# Side-chain replacements in a minibinder against a bacterial SRPBCC family protein

The starting design was a 91-residue minibinder whose first helix lay against the target, a bacterial SRPBCC family protein. All structures and binding effects described here came from computation, and none was measured.

Target: MRQPTGKVEKTSTGADLVIERRFKGTLEEVWESVTNSESTARWIGPWRGEPGVGKTVVLTMSFEDGAPDDEMRIEACDPPHHLAVRSFGQYAVFLEVTLKEVAAGEVLMHFVHHVDQPEMVGDYGAGWEYYLDRLVASRDDSPMPTFDEYYPGQKAYFTNQLE

Starting design: NKKDDDDDGGSDGDWKLYVYVEKAKHKGEGEEAADRLIKRLEKYEDNPEAKRMLERLREYKEKLKNGEIKSDDDELVDFLYDAIELLRKLR

Co-folded model of the target and the binder:
């Protein structure tokens, strides 16, 4: 059983879902794992299109049923430290990733999902714990986690933080 | 870049479908959620369990269209989750 780590912080417009992970490597190596399409293909899916602040790329969710495409607008990009992306429609999300070197060869990722509908924090939290662990596993060829280790079992951990 | 969102790497996860069903419950979009699951399961309609599931999804979709049930109906939501579980087994 995987233990959830994320925090939920109520905001005026919803809730912030915050998850942190630690990585071995340089800032540039971790940034590549998060932003390079061949790298993201290993844990979430490849993307295509011209990147740049204010531009939209298409992420193919290759591990989800039907491999759906999501359009992602890049809201901020400051390599190798900060990426913010937003999607619209039925799977609309607003996500931020911040990387900082906390020791030689050790990088802390601060991941934030700005959630508009606070009742969804449990579903989003369990899923991001899963996918961020997939990111960790993709870097060192560790066995991938299974989704059932996180969902639905971790939902209450996140929703209880709103009380 | 929607990194850290849904991924299956040959995995058993269908997180995006679960999120979609839960959002549909809260937004009154149950008919669209049923339609999406119907489209996914139609690829497997030679399987008897999938065929029965499809028939029931179409019945729920009609009830939603007619106003006989709402998108947050507990029996509907439980059934939509069962449909996702079946889809995971068949893929």

On that helix, binder Trp15 sat among target Tyr124, Gly127, Trp128, Tyr131 and Phe147, while positions 16 to 26 ran past the target's Tyr91, Met120 and Glu119. From elsewhere in the binder, Arg40 and Arg91 formed salt bridges with target Asp65, and Arg88 with target Asp148. Each mutant was made from, and compared with, the best design so far, called the reference.

## 1. D5G and K16Y

Binder Asp5 had no steady contact. Lys16 packed against target Glu64, Pro68 and Tyr91 and formed a salt bridge with Asp70. Predicted engagement of the target persisted essentially unchanged, and the reference was kept. In a shifted pose, Tyr16 hydrogen-bonded to target Asp70 and reached Met61 instead of Tyr91, perhaps compensating for the lost charge pair. Gly5 stayed free.

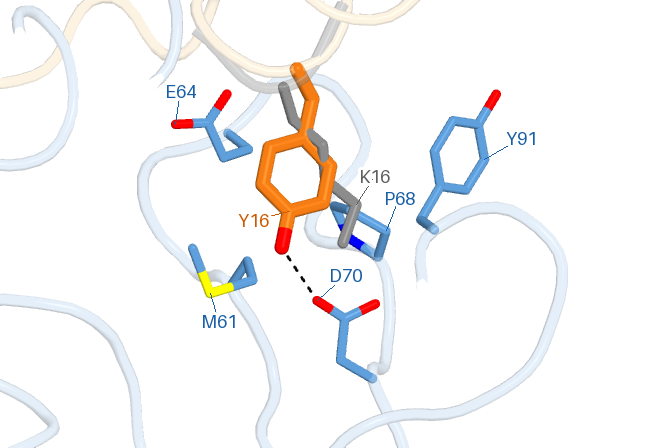
K16Y beside target Met61, Glu64, Pro68, Asp70 and Tyr91, with the old side chain gray, the new one orange and target residues blue. Each close-up shows one of several predicted models, with close polar atoms joined by dashes; the text goes by what most predictions agree on, which may be fewer bonds.

## 2. D5I and G13F

Binder Asp5 was free, and Gly13 grazed target Phe63, Glu64, Tyr130 and Phe147. These replacements tended to worsen predicted binding. The binder adopted a different pose, in which neither new residue held a contact. A phenyl ring may not have fitted where glycine lay, although the pair was not separated.

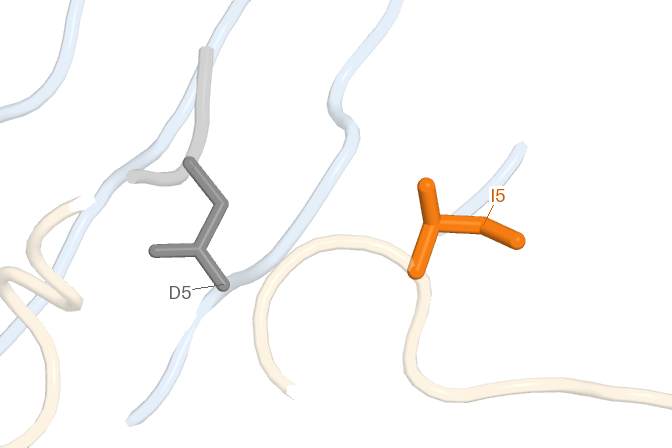
D5I, with the old binder laid onto the new pose and no target residue near enough to draw.

## 3. D7N and R40E

Binder Asp7 had no lasting partner, whereas Arg40 paired with target Asp65. With D7N and R40E, predicted binding came out far weaker than for the reference. No reliable pose emerged. Charge reversal was the likelier cause, since it would turn attraction to target Asp65 into repulsion.

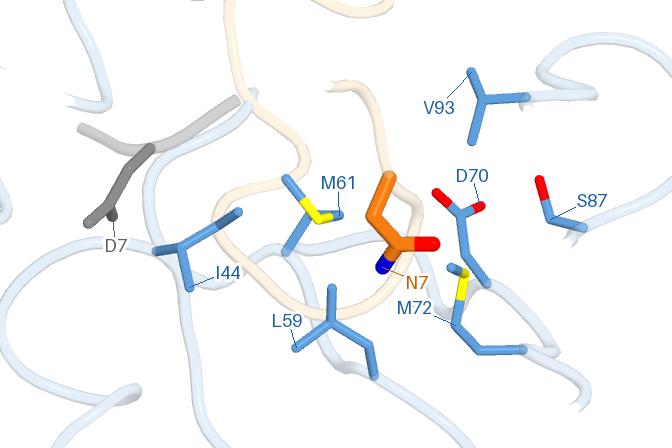
D7N laid onto the earlier pose, with target residues including Met61, Asp70 and Val93.

## 4. W15L and R91Y

Binder Trp15 occupied the aromatic pocket and hydrogen-bonded to the backbone of target Asp123, while Arg91 paired with target Asp65. Carrying both replacements, the design was predicted to be a far weaker binder. It could not be placed with confidence. Leucine lacks the breadth and the ring NH of tryptophan, and tyrosine the charge of arginine, so either loss could have contributed.

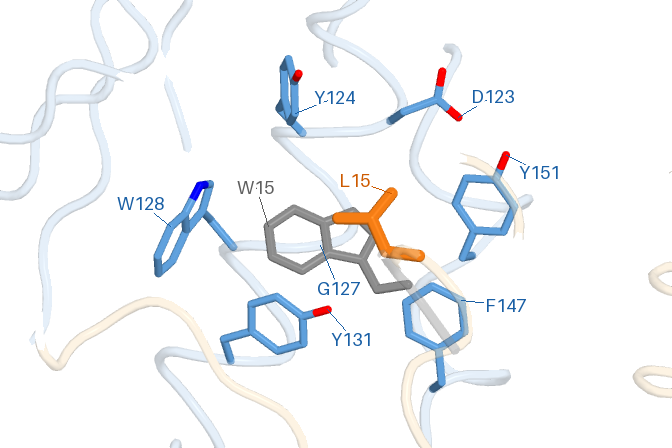
W15L amid target Tyr124, Gly127, Trp128, Tyr131 and Phe147.

## 5. Y18W and L87R

Binder Tyr18 rested on target Phe147 and Tyr151, and Leu87 only brushed target Asp65. Modelled engagement of the target waned. The pose shifted, and Trp18 kept only Tyr151. Arg87 gained a salt bridge to target Asp65, but binder Arg91 lost its own and Leu17 lost contact there, suggesting that the new pairing merely displaced an old one.

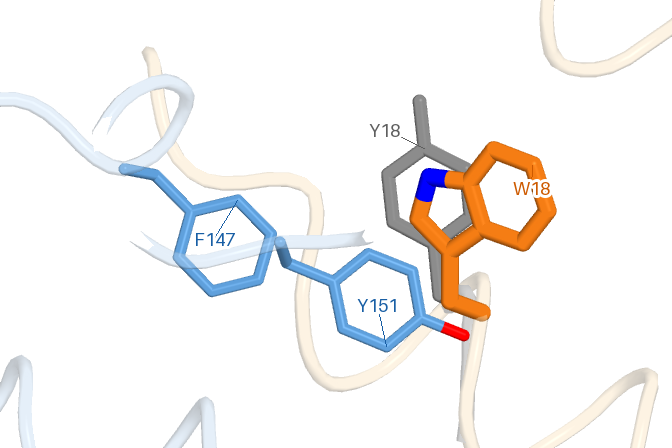
Y18W beside target Phe147 and Tyr151.

## 6. D12L and K16W

Binder Asp12 skimmed target Phe147, and Lys16 lay against target Glu64, Pro68 and Tyr91, paired with Asp70. The two replacements tended to reduce computed binding. In a shifted pose, Leu12 met target Phe63, while Trp16 reached Met61 but gave up Pro68 and Asp70. The large indole may have suited this site poorly, though its effect was not isolated.

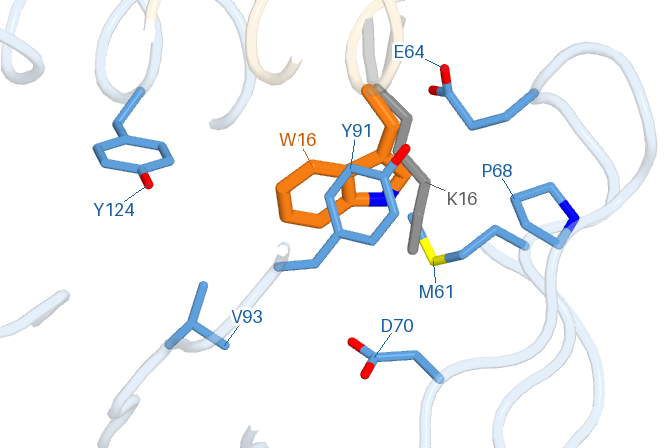
K16W near target Met61, Glu64, Pro68, Asp70 and Tyr91.

## 7. G13N and K16L

Binder Gly13 lightly touched target Phe63, Glu64, Tyr130 and Phe147, and Lys16 still held its salt bridge to target Asp70. With G13N and K16L, predicted binding came out stronger, and this mutant became the reference.

As the pose shifted, Asn13 formed main-chain hydrogen bonds with target Phe63 and Asp65, bonded to Tyr130, and packed against Tyr130 and Phe147. Leu16 settled on target Met61, Glu64 and Tyr91. A small amide fastening the loop, beside a compact hydrophobic side chain, plausibly outweighed the lost salt bridge, but neither replacement could be credited alone.

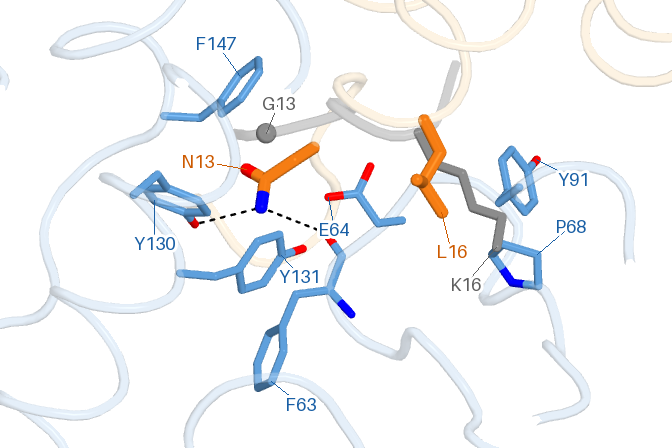
G13N and K16L with target Phe63, Glu64, Tyr91, Tyr130 and Phe147.

## 8. L16R and R91L

Binder Leu16 lay on target Met61, Glu64 and Tyr91, and Arg91 paired with target Asp65. Carrying L16R and R91L, the design was expected to bind more weakly than the reference. Arg16 formed salt bridges with target Glu64 and Asp70, while Leu91 could only pack on Asp65. Binder Asn13 lost target Tyr130, and Trp15 lost its backbone bond to target Glu64. The new charge pairs apparently did not repay these losses.

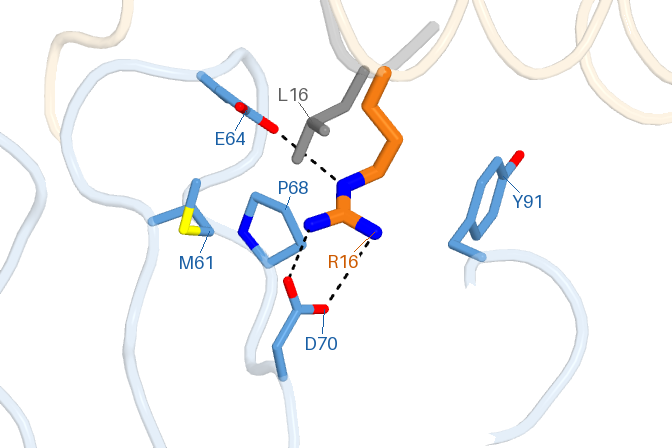
L16R near target Met61, Glu64, Pro68, Asp70 and Tyr91.

## 9. L17F and H26Q

Binder Leu17 touched target Asp65, and His26 touched target Glu119. Computed engagement of the target fell. Both new residues kept the same partners. Binder Arg36 lost a hydrogen bond to target Tyr91, but Lys27 and Arg40 gained packing, so the contacts offered no clear explanation.

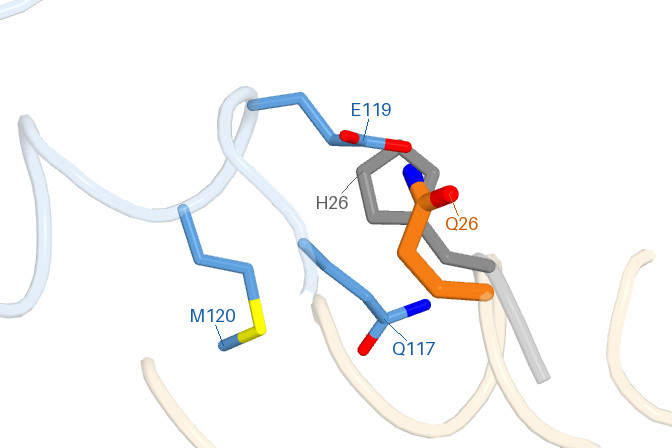
H26Q beside target Gln117, Glu119 and Met120.

## 10. W15F and H26R

Binder Trp15 filled its pocket and bonded to the backbone of target Asp123, while His26 leaned on target Glu119. This pair worsened predicted binding greatly. Arg26 gained a salt bridge with target Glu119, but Phe15 neither reached target Trp128 nor bonded to Asp123. Together with the leucine mutant, this suggested that the pocket needed the full indole, although both tests included a second replacement.

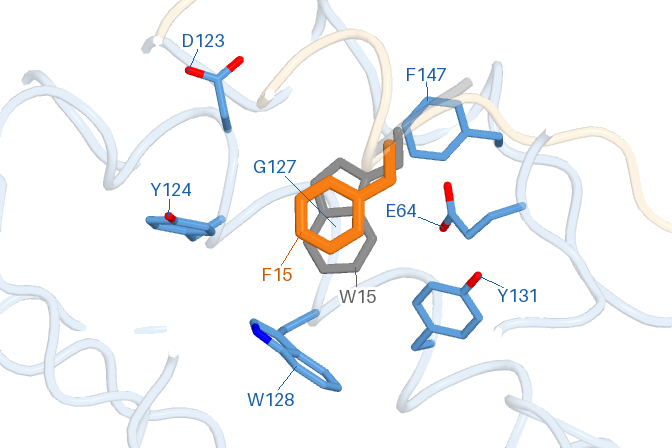
W15F amid target Asp123, Tyr124, Trp128, Tyr131 and Phe147.

## 11. R36K and R91Q

Binder Arg36 hydrogen-bonded to target Gln90 and Tyr91, and Arg91 paired with target Asp65. With R36K and R91Q, modelled binding came out about equal to that of the reference, which was retained. Lys36 hardly reached its former partners, while Gln91 hydrogen-bonded to target Asp65. A neutral donor therefore seemed adequate at binder position 91.

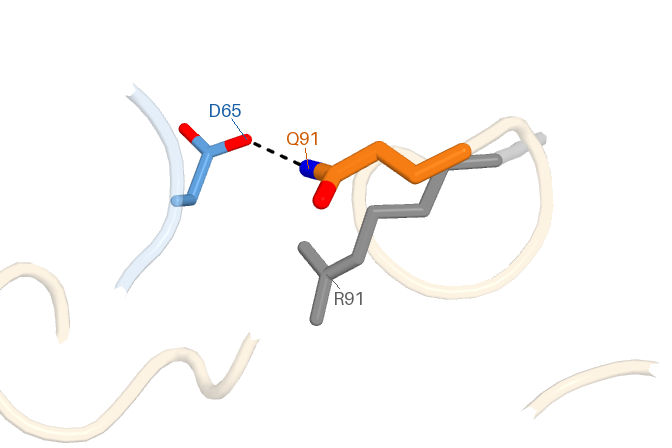
R91Q beside target Asp65.

## 12. D4K and E22D

Binder Asp4 made no steady contact. Glu22 packed on target Met120 and Asp123, close to the latter's negative charge. Carrying D4K and E22D, the design was predicted to be a stronger binder and became the reference. The shorter Asp22 kept target Met120 while withdrawing from Asp123, which probably eased repulsion. Lys4 touched nothing steadily, but might have helped by making the binder less negative near an acidic surface.

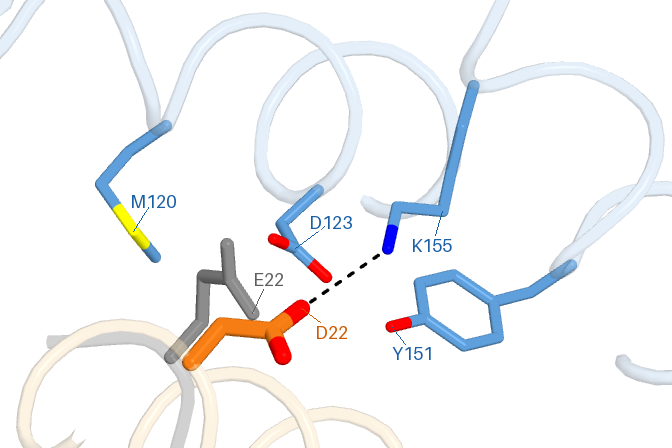
E22D with target Met120, Asp123, Tyr151 and Lys155.

## 13. Y18E and L87I

Binder Tyr18 rested on target Tyr151, and Leu87 had no persistent contact. Predicted engagement of the target dropped sharply. No dependable pose was found. Glutamate would exchange aromatic packing for a negative charge near target Asp123, making Y18E the likelier cause.

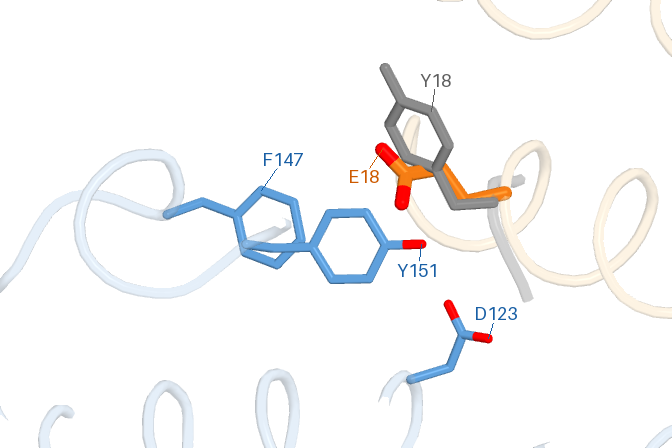
Y18E laid onto the earlier pose, near target Asp123, Phe147 and Tyr151.

## 14. L87R

Binder Leu87, which had no regular target partner, was now replaced alone. L87R tended to worsen modelled binding. Arg87 again formed a salt bridge with target Asp65, and binder Arg91 lost its packing there. As in mutant 5, the arginines appeared to compete for one carboxylate, and small gains elsewhere did not compensate.

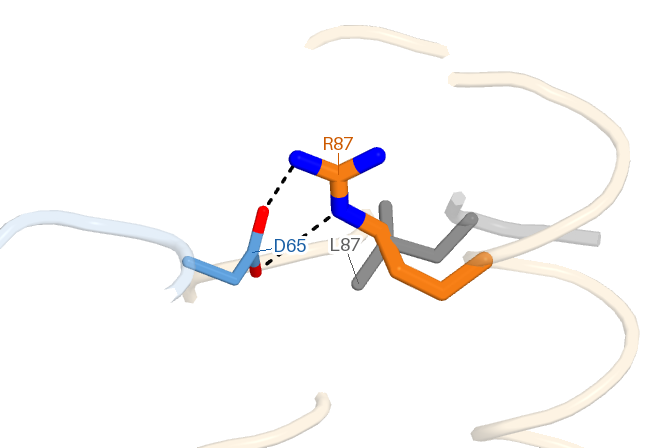
L87R beside target Asp65.

## 15. D12H and Y18E

Binder Asp12 brushed target Phe63, and Tyr18 packed against target Tyr151. With D12H and Y18E, computed binding came out far weaker. In a shifted pose, His12 touched target Asp65 and Glu18 still met Tyr151, but binder Arg88 lost its salt bridge to target Asp148. A second large loss with Y18E strengthened the case against an acid at this position.

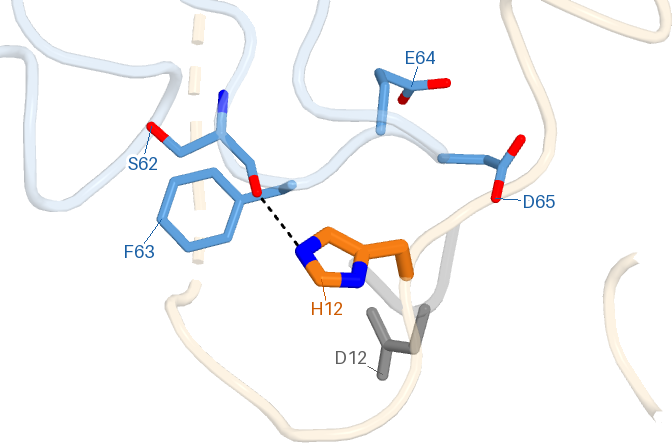
D12H near target Ser62, Phe63, Glu64 and Asp65.

## 16. L16V and R88P

Binder Leu16 packed on target Met61 and Glu64, and Arg88 paired with target Asp148. Carrying L16V and R88P, the design was expected to be a far weaker binder. Its placement was uncertain. Proline would remove the salt bridge and could distort the fourth helix, while valine has less reach than leucine and favors helices less.

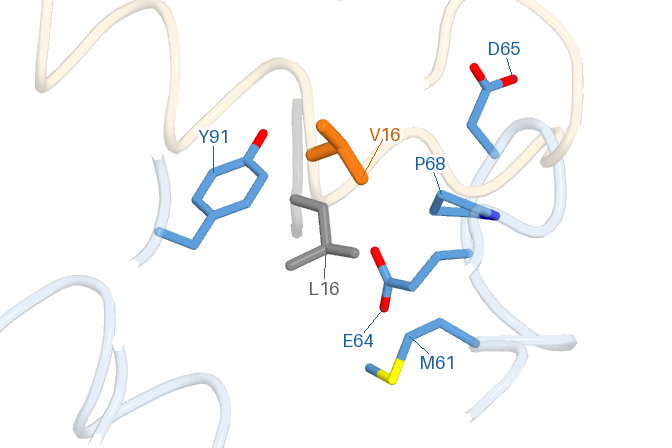
L16V laid onto the earlier pose, near target Met61, Glu64, Pro68 and Tyr91.

## 17. V19F

Binder Val19 touched only target Tyr124. Predicted engagement of the target by the V19F mutant intensified, and it became the reference. Phe19 kept target Tyr124 and extended to Tyr91 and Val93. This lone replacement accounted for the gain, probably by filling hydrophobic space that valine had left open.

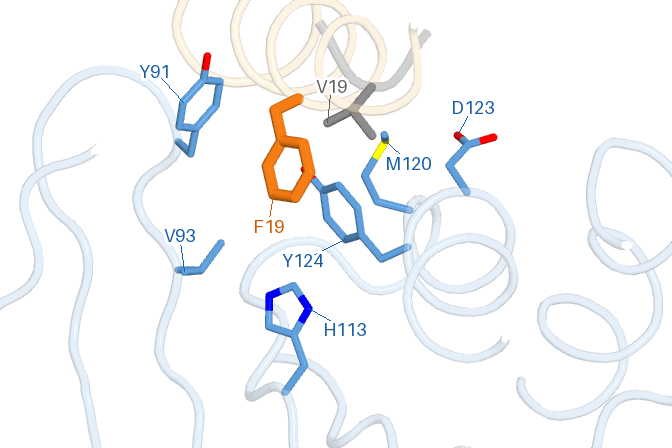
V19F among target Tyr91, Val93, His113, Met120 and Tyr124.

## 18. H26L and K27N

Binder His26 now packed on target Gln117, Glu119 and Met120 and hydrogen-bonded to Glu119, while Lys27 had no steady partner. The pair tended to weaken predicted binding. Leu26 kept the packing without the hydrogen bond, and Asn27 bonded to target Gln117. The pose shifted, separating binder Phe19 from target Val93 and Leu16 from target Pro68, which may have added to the cost.

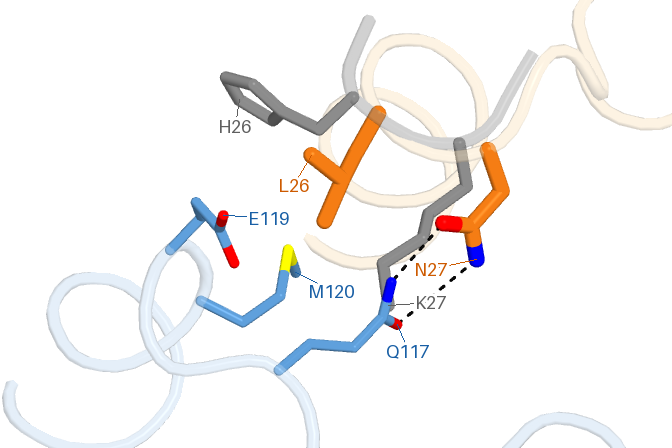
H26L and K27N, with the old binder laid onto the new pose, near target Gln117, Glu119 and Met120.

## What the target asked of a binder

The best design was mutant 17, carrying D4K, G13N, K16L, V19F and E22D. It had a confidently modelled interface and was predicted to bind far better than the starting design.

Final design: NKKKDDDDGGSDNDWLLYFYVDKAKHKGEGEEAADRLIKRLEKYEDNPEAKRMLERLREYKEKLKNGEIKSDDDELVDFLYDAIELLRKLR

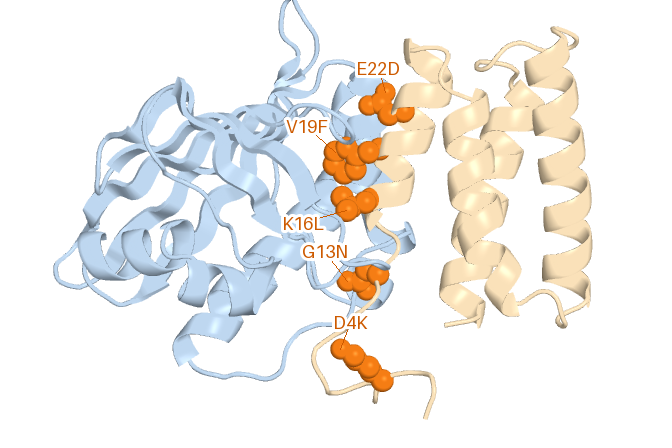
The final complex, with the target pale blue, the binder pale orange and side chains that differ from the start as orange spheres.

The predictions favored a hydrophobic face on the binder's first helix: tryptophan at 15 in the pocket around target Trp128, leucine at 16 against target Met61 and Tyr91, tyrosine at 18 on target Tyr151, and phenylalanine at 19 reaching target Val93. Around this face they favored polar side chains: asparagine at 13 bonding to target Phe63 and Tyr130, a short aspartate at 22, and histidine at 26 bonding to target Glu119. Binder Arg40 and Arg88 complemented target Asp65 and Asp148, while position 91 accepted arginine or glutamine.

The predictions disfavored shrinking binder Trp15, placing acids at 18 or 40, putting phenylalanine at 13 or proline at 88, and crowding target Asp65 with another arginine at 87. Only V19F and L87R were tested singly, so the other preferences remained inferences from paired replacements.